Researcher: The target is a UspA domain-containing protein from Burkholderiales.

Target sequence: MYKVLIAIDGSEHANRAIEAVARLPREPGDLEVVLVNVSNPVYYGDIPAPALQQVDEARRLQQERVLEDAAQLLRANGLTLGARHGTSGPVAAEIVELARETGAHLIAMGTRGMGAVGSLFLGSVALNVVHQSPVPVLLVK

Starting binder sequence: QSILAELLADDDDDDDFIIVVKRQGDKRKVYFFRNGVIYKGDYDNSKPKLIKKAENFKVLLSYINQ

Backbone model:
Amino acid sequence: MYKVLIAIDGSEHANRAIEAVARLPREPGDLEVVLVNVSNPVYYGDIPAPALQQVDEARRLQQERVLEDAAQLLRANGLTLGARHGTSGPVAAEIVELARETGAHLIAMGTRGMGAVGSLFLGSVALNVVHQSPVPVLLVK
Amino acid sequence: QSILAELLADDDDDDDFIIVVKRQGDKRKVYFFRNGVIYKGDYDNSKPKLIKKAENFKVLLSYINQ
Repeated sequence: MYKVLIAIDGSEHANRAIEAVARLPREPGDLEVVLVNVSNPVYYGDIPAPALQQVDEARRLQQERVLEDAAQLLRANGLTLGARHGTSGPVAAEIVELARETGAHLIAMGTRGMGAVGSLFLGSVALNVVHQSPVPVLLVK
Repeated sequence: QSILAELLADDDDDDDFIIVVKRQGDKRKVYFFRNGVIYKGDYDNSKPKLIKKAENFKVLLSYINQ
């Protein structure tokens, strides 16, 4: 079983990464996907606990929506979903650690994410993953 | 500077633009598949070389899994 970890964030680049993996020339069922979304929340100053709980719950709900939308696209493209993970923390490091923990043979991701700005052609997450990954990294434009 | 930066700066909107970065020893190799053609270069070099034409992504998997 060839295992591909796909890092997604709800962007079109992430969707294209799923579609690119689906075009890998393999027999149905030879490839298993691990989906990951990593959030990196930024909090300002001293936030009262009830407000912080509401912000964190909204973040988790959005993460689950992003993961579910990606899982639906993955299934529509005939891919086998083995696991999906919603985590938080430093994004590139979390992606690389999860690839190691799950035994992924390949990390797939978009070249840019939702936060891409201006003339930045390669997102900081993708660049950091390329530099840190122990396995090949497939980037989709 | 890097081949990755050169590839991403290209404003060509062709479909099937896929880039693979793989560590090989102390170096990183960049393979890219574009419009049925596989190219190879060094991560720190801006001049990739054509390797071969390929009808599908399967040939690229051999480079991924080495």

All structures and binding effects discussed here are predicted by computation, not measured in a laboratory.

What happens with A9G and F57M together in the binder?

Modeller: The prediction is essentially unchanged, so the starting binder remains the parent sequence. In the first helix, glycine gives up alanine's contact with target F121, and nearby binder L8 loses target T111 and K141. In the second helix, methionine keeps phenylalanine's contact with target L24 but not P25. The contacts don't explain why these losses are tolerated.

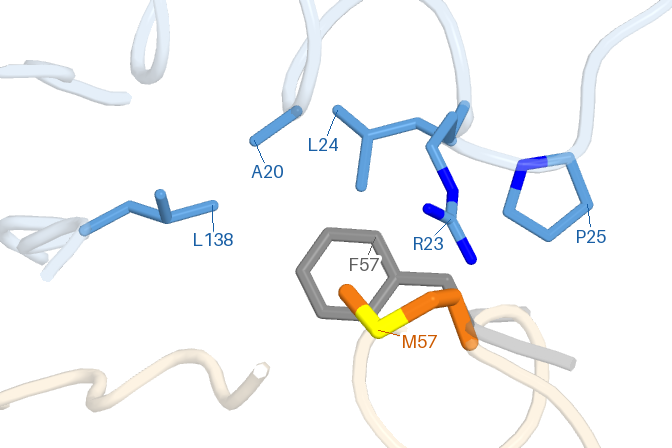
F57M beside target A20, R23, L24 and P25, with the old side chain gray, the new one orange and target residues blue. These views use one predicted model apiece and draw its polar contacts as dashes; a bond that most other predictions lack is treated as absent in the text.

Researcher: What about Y43S with I64K?

Modeller: That pair is disfavored by the calculation. In the parent, loop residue Y43 rests against target V130 and hydrogen-bonds to H131, while I64 in the second helix meets target P136. A small serine and a charged lysine may replace them poorly, but the variant's placement is too uncertain to tell which contacts survive.

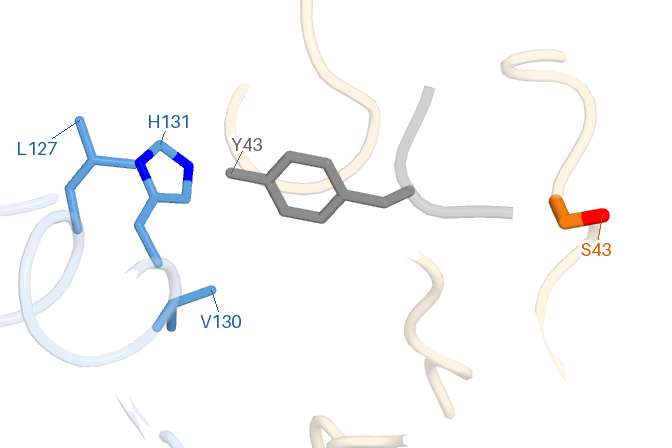
Y43S, overlaid on the parent's pose, near target L127, V130 and H131.

Researcher: How does F17L fare, in the binder's first strand?

Modeller: It gives a predicted gain and joins the parent sequence. Phenylalanine lies against target K141, which leucine only grazes. Elsewhere, binder L7 gains a backbone hydrogen bond to K141 and binder L61 reaches target Y2, though binder A9 leaves target F121. The smaller side chain may let the surroundings settle differently.

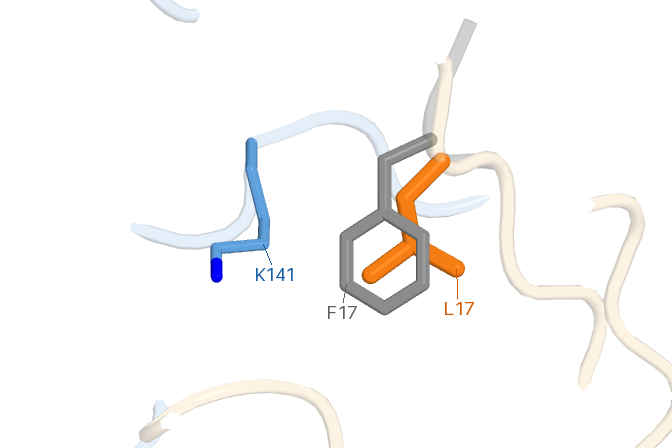
F17L beside target K141.

Researcher: And I18Y, at the next position?

Modeller: The calculation favors it, and it is carried forward. Isoleucine contacts target L138, whereas tyrosine lies against target A20 and V140 and hydrogen-bonds to target R23. A ring tipped with a hydroxyl plausibly suits this nonpolar patch with a polar edge, even though binder D16 loses its salt bridge to that arginine.

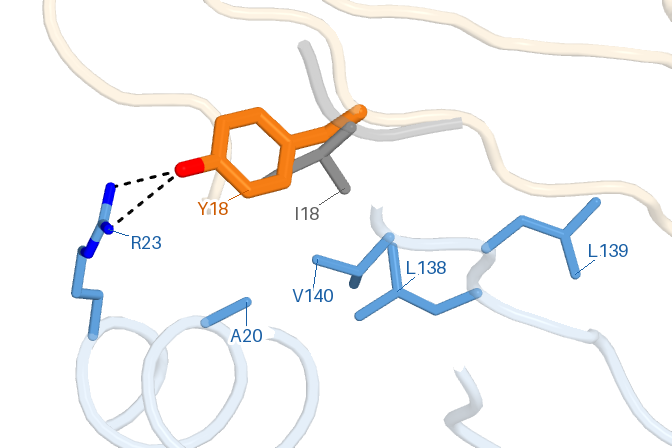
I18Y among target A20, R23, L138 and V140.

Researcher: What if Y18I is combined with V20I?

Modeller: The result is a large predicted loss. Binder position 18 returns to target L138 and surrenders the tyrosine's contacts, while position 20 touches L138 with either side chain. Undoing the previous substitution probably contributes, but the effect of V20I alone is unknown. The parent keeps Y18 and V20.

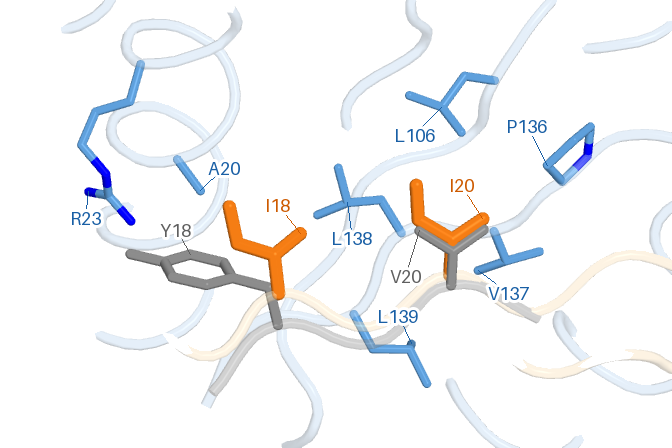
Y18I and V20I near target A20, R23 and L138.

Researcher: What does D16I do, in the loop before that strand?

Modeller: It is strongly disfavored. The parent's aspartate has no persistent target contact, and isoleucine merely brushes target R23, so direct contacts explain little. Aspartate may support the loop's shape or offer a useful negative charge near that arginine.

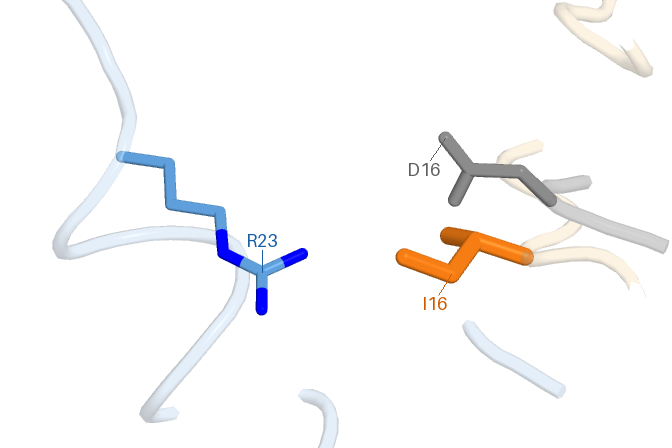
D16I beside target R23.

Researcher: How about F57L in the second helix?

Modeller: A loss is predicted. In the current parent, the ring spans target A20, R23 and L24, but leucine reaches only L24. Lost coverage may matter, though it can't be the whole explanation: methionine also contacts only L24 and is tolerated alongside A9G in the starting sequence. The ring could count for more in its present surroundings.

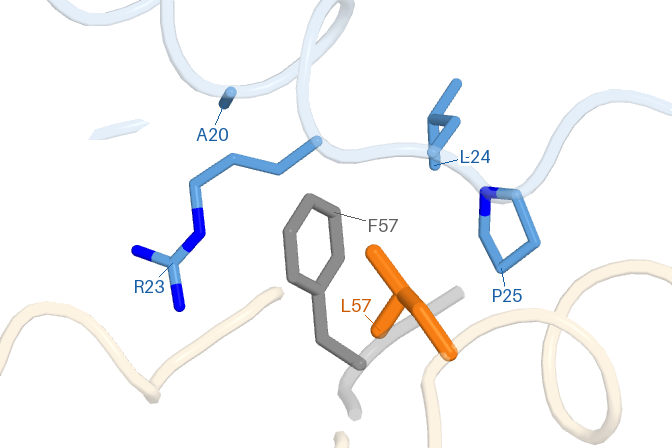
F57L facing target A20, R23, L24 and P25.

Researcher: And L61H, a turn farther along?

Modeller: The calculation disfavors it. Leucine sits against target Y2 and L24. Histidine keeps L24 but trades Y2 for P25, and binder N65 also stops leaning on target Y2. The more polar ring is probably a poorer match for these largely hydrophobic neighbors.

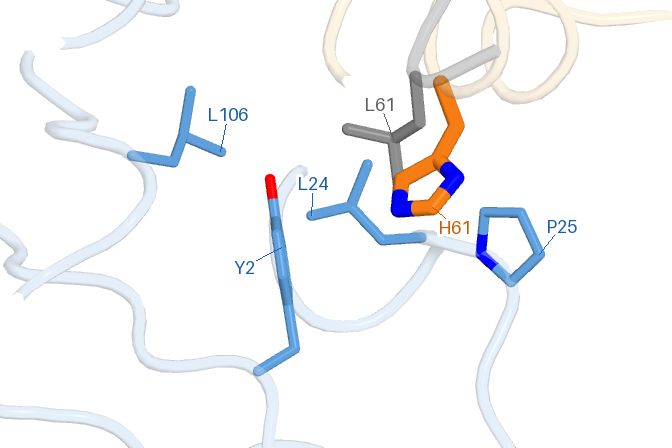
L61H among target Y2, L24, P25 and L106.

Researcher: What comes of R23E, at the binder's own R23?

Modeller: It is predicted to be about neutral and isn't retained. Arginine and glutamate alike make only glancing contact with target S133, which suggests that charge matters little at this spot in the first strand.

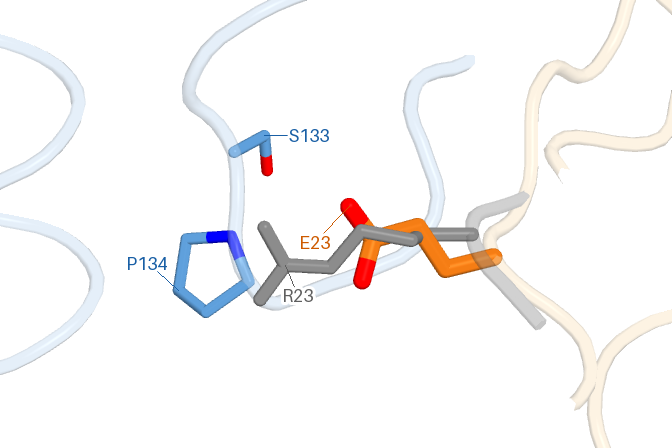
Binder R23E near target S133 and P134.

Researcher: What about V21F together with K58E?

Modeller: They bring a large predicted loss. Binder F21 keeps valine's contact with target V130 and its backbone bond to V137, and adds L139. Binder E58 touches target R23 and P25 as well as lysine's partner, L24. These added contacts don't account for the result. The ring might crowd the paired strands, or the charge reversal might be costly, but the two effects can't be separated.

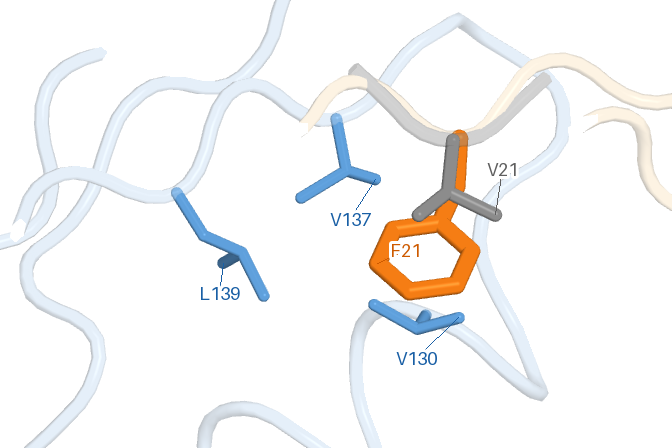
V21F beside target V130, V137 and L139.

Researcher: How do D11E and R23K do in the binder?

Modeller: The variant is disfavored, although both charges are preserved. In the loop, D11 lightly touches target K141, while E11 has no lasting partner. Binder position 23 still skims target S133, and binder Y18 loses target V140. The tolerance of R23E points tentatively toward D11E as the cause.

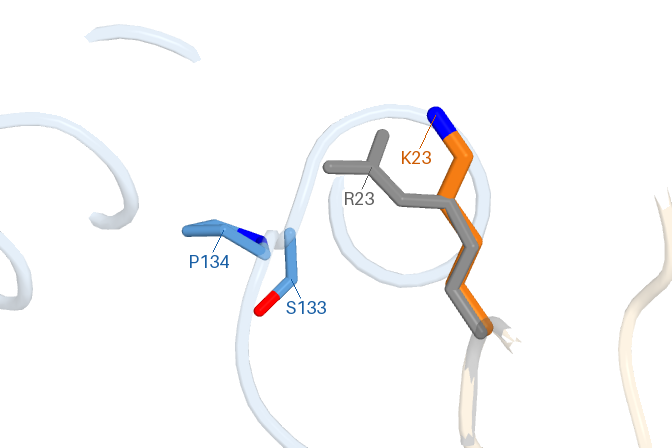
Binder R23K near target S133 and P134.

Researcher: And I19P, within the first strand?

Modeller: The calculation strongly disfavors it. The backbone hydrogen bond with target L139 persists, and proline even adds packing there. However, the binder shifts: its L8 leaves target F121, and its R28 loses hydrogen bonds to the backbone of target V130 and H131. Proline has a constrained backbone and no amide hydrogen, so it probably distorts the strand that aligns the binder.

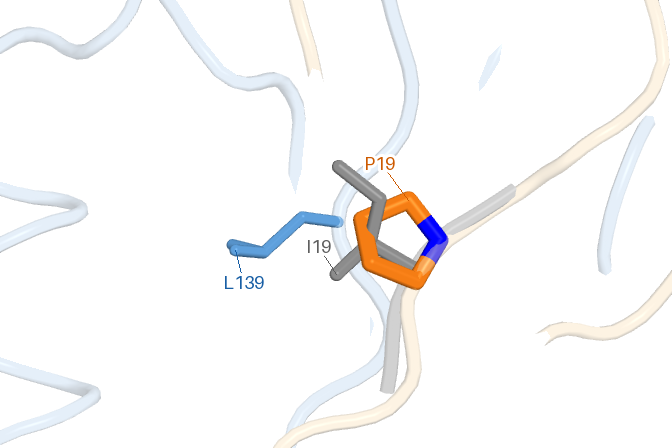
I19P beside target L139.

Researcher: What is the effect of D11Q with N56S?

Modeller: These loop substitutions give a predicted loss. Glutamine grazes target K141 much as aspartate does, while serine drops asparagine's faint contact with target R23. Binder N65 also loses target Y2. Both variants that replace D11 are disfavored, hinting that a short acidic side chain suits the site, but neither changes it alone.

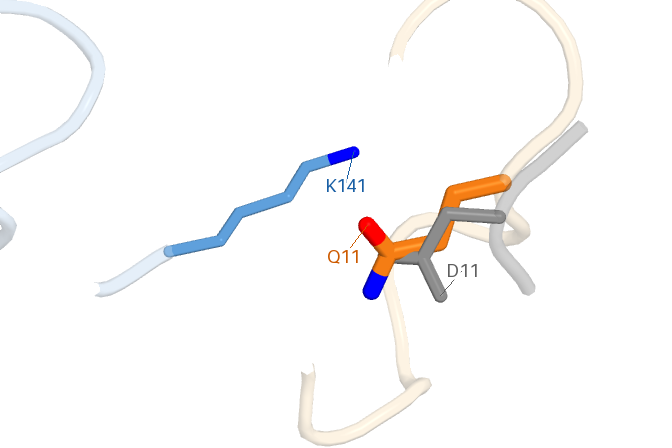
D11Q beside target K141.

Researcher: What does L61K do?

Modeller: It produces a large predicted loss. Lysine retains leucine's contacts with target Y2 and L24, reaches P25 and hydrogen-bonds to the P25 backbone. That bond probably can't repay the cost of drawing a charge out of water into a nonpolar patch. Together with histidine's result, this suggests that binder position 61 needs a hydrophobic side chain.

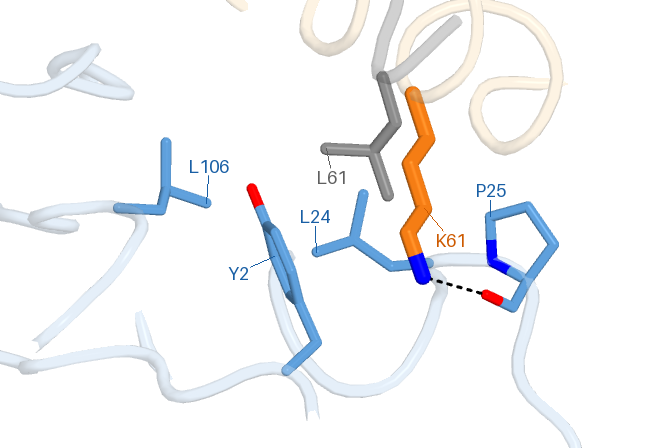
L61K among target Y2, L24, P25 and L106.

Researcher: How about K58R with I64L?

Modeller: This pair is favored and enters the parent sequence, alongside F17L and I18Y. Where lysine simply rests on target L24, arginine also contacts R26 and hydrogen-bonds to the backbone of target R23 and L24. Binder position 64 stays against target P136, while binder N65 loses target Y2. Arginine's guanidinium group suits backbone carbonyls, making it a plausible contributor, but the gain belongs to the pair.

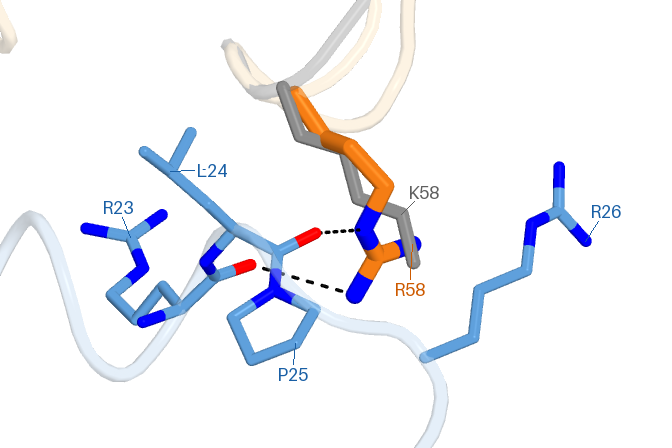
K58R alongside target R23, L24, P25 and R26.

Researcher: What happens with L7Y in the first helix?

Modeller: A large loss is predicted. Leucine has marginal contact with target K141, and tyrosine finds no stable partner. Other binder residues actually gain contacts, so the interface offers no clear explanation. The bulky ring may disturb how the helix fits against the rest of the binder.

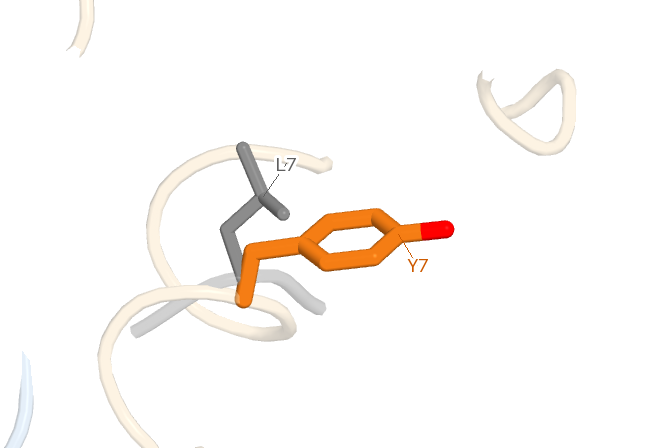
L7Y, with no target residue close enough to be drawn.

Researcher: And L7I combined with D12K?

Modeller: That gives a predicted gain, and both are kept. Isoleucine loses leucine's light touch on target K141. In the loop, D12 has no steady partner, whereas K12 makes a backbone hydrogen bond to target K141. Binder D10 loses its own bond there, D11 settles against that lysine, and binder L4 gains target L122 and V130. The helix and acidic loop may be seating better, through either substitution or both.

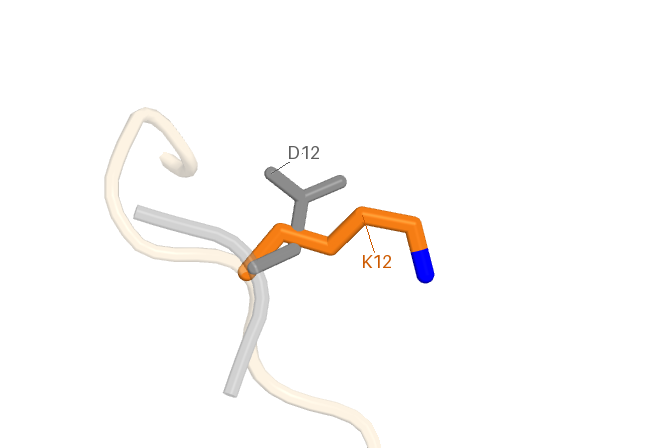
D12K, with no target residue close enough to be drawn.

Researcher: What about K29M in the second strand?

Modeller: The calculation shows no appreciable change, so the parent keeps K29. Neither lysine nor methionine holds a contact with the target, consistent with a position that contributes little to the interface.

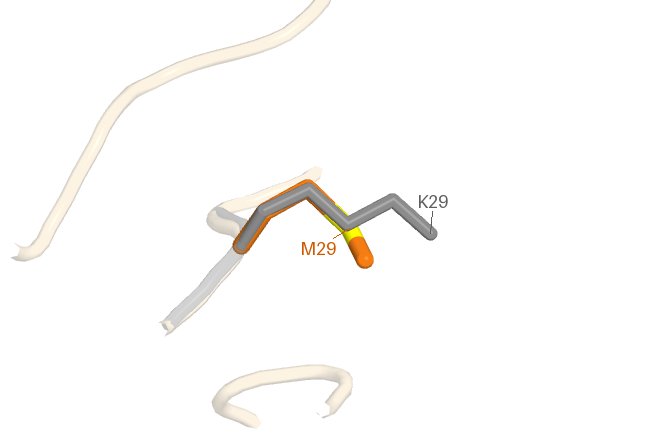
K29M, with no target residue close enough to be drawn.

Researcher: Which design comes out best overall?

Modeller: The one carrying L7I, D12K, F17L, I18Y, K58R and I64L. It shows a large predicted gain over the start, and its interface is modelled with confidence.

Final sequence: QSILAEILADDKDDDDLYIVVKRQGDKRKVYFFRNGVIYKGDYDNSKPKLIKKAENFRVLLSYLNQ

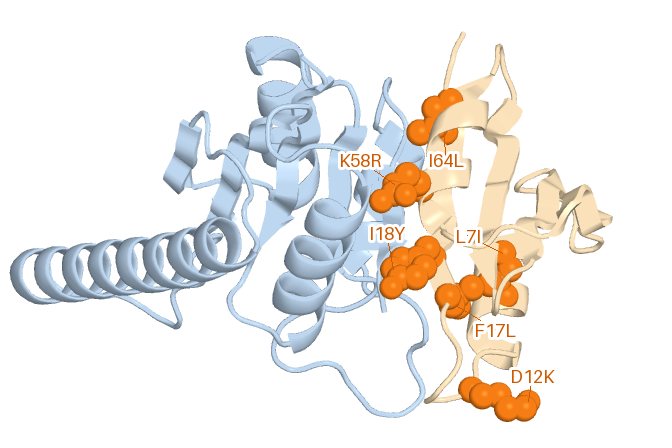
The final complex, with the target pale blue, the binder pale orange and side chains that differ from the start as orange spheres.

Researcher: What does this target want from a binder?

Modeller: The predictions favor a strand that pairs with the target's own, with binder I19 and V21 bonding to the backbone of target L139 and V137. Along it, they prefer leucine to phenylalanine at 17, and tyrosine at 18 to cover target A20 and V140 while bonding to R23. The binder's compact valines at 20 and 21 meet target L138 and V130.

In the second helix, the favored design sets aromatic F57 and hydrophobic L61 around target L24, and aliphatic L64 on target P136. Binder R58, favored together with L64, donates hydrogen bonds to the target backbone. Elsewhere, binder L4 and L8 cover the nonpolar patch around target L122, binder R28 and Y43 engage target V130 and H131, and the mostly acidic loop holds target K141.

The calculations argue against proline within the pairing strand, polar or charged residues at binder position 61, leucine at 57, isoleucine at 16 and tyrosine at 7. With less certainty, because the evidence comes from paired substitutions, they also favor keeping D11 and Y43 and avoiding larger side chains at 20 and 21.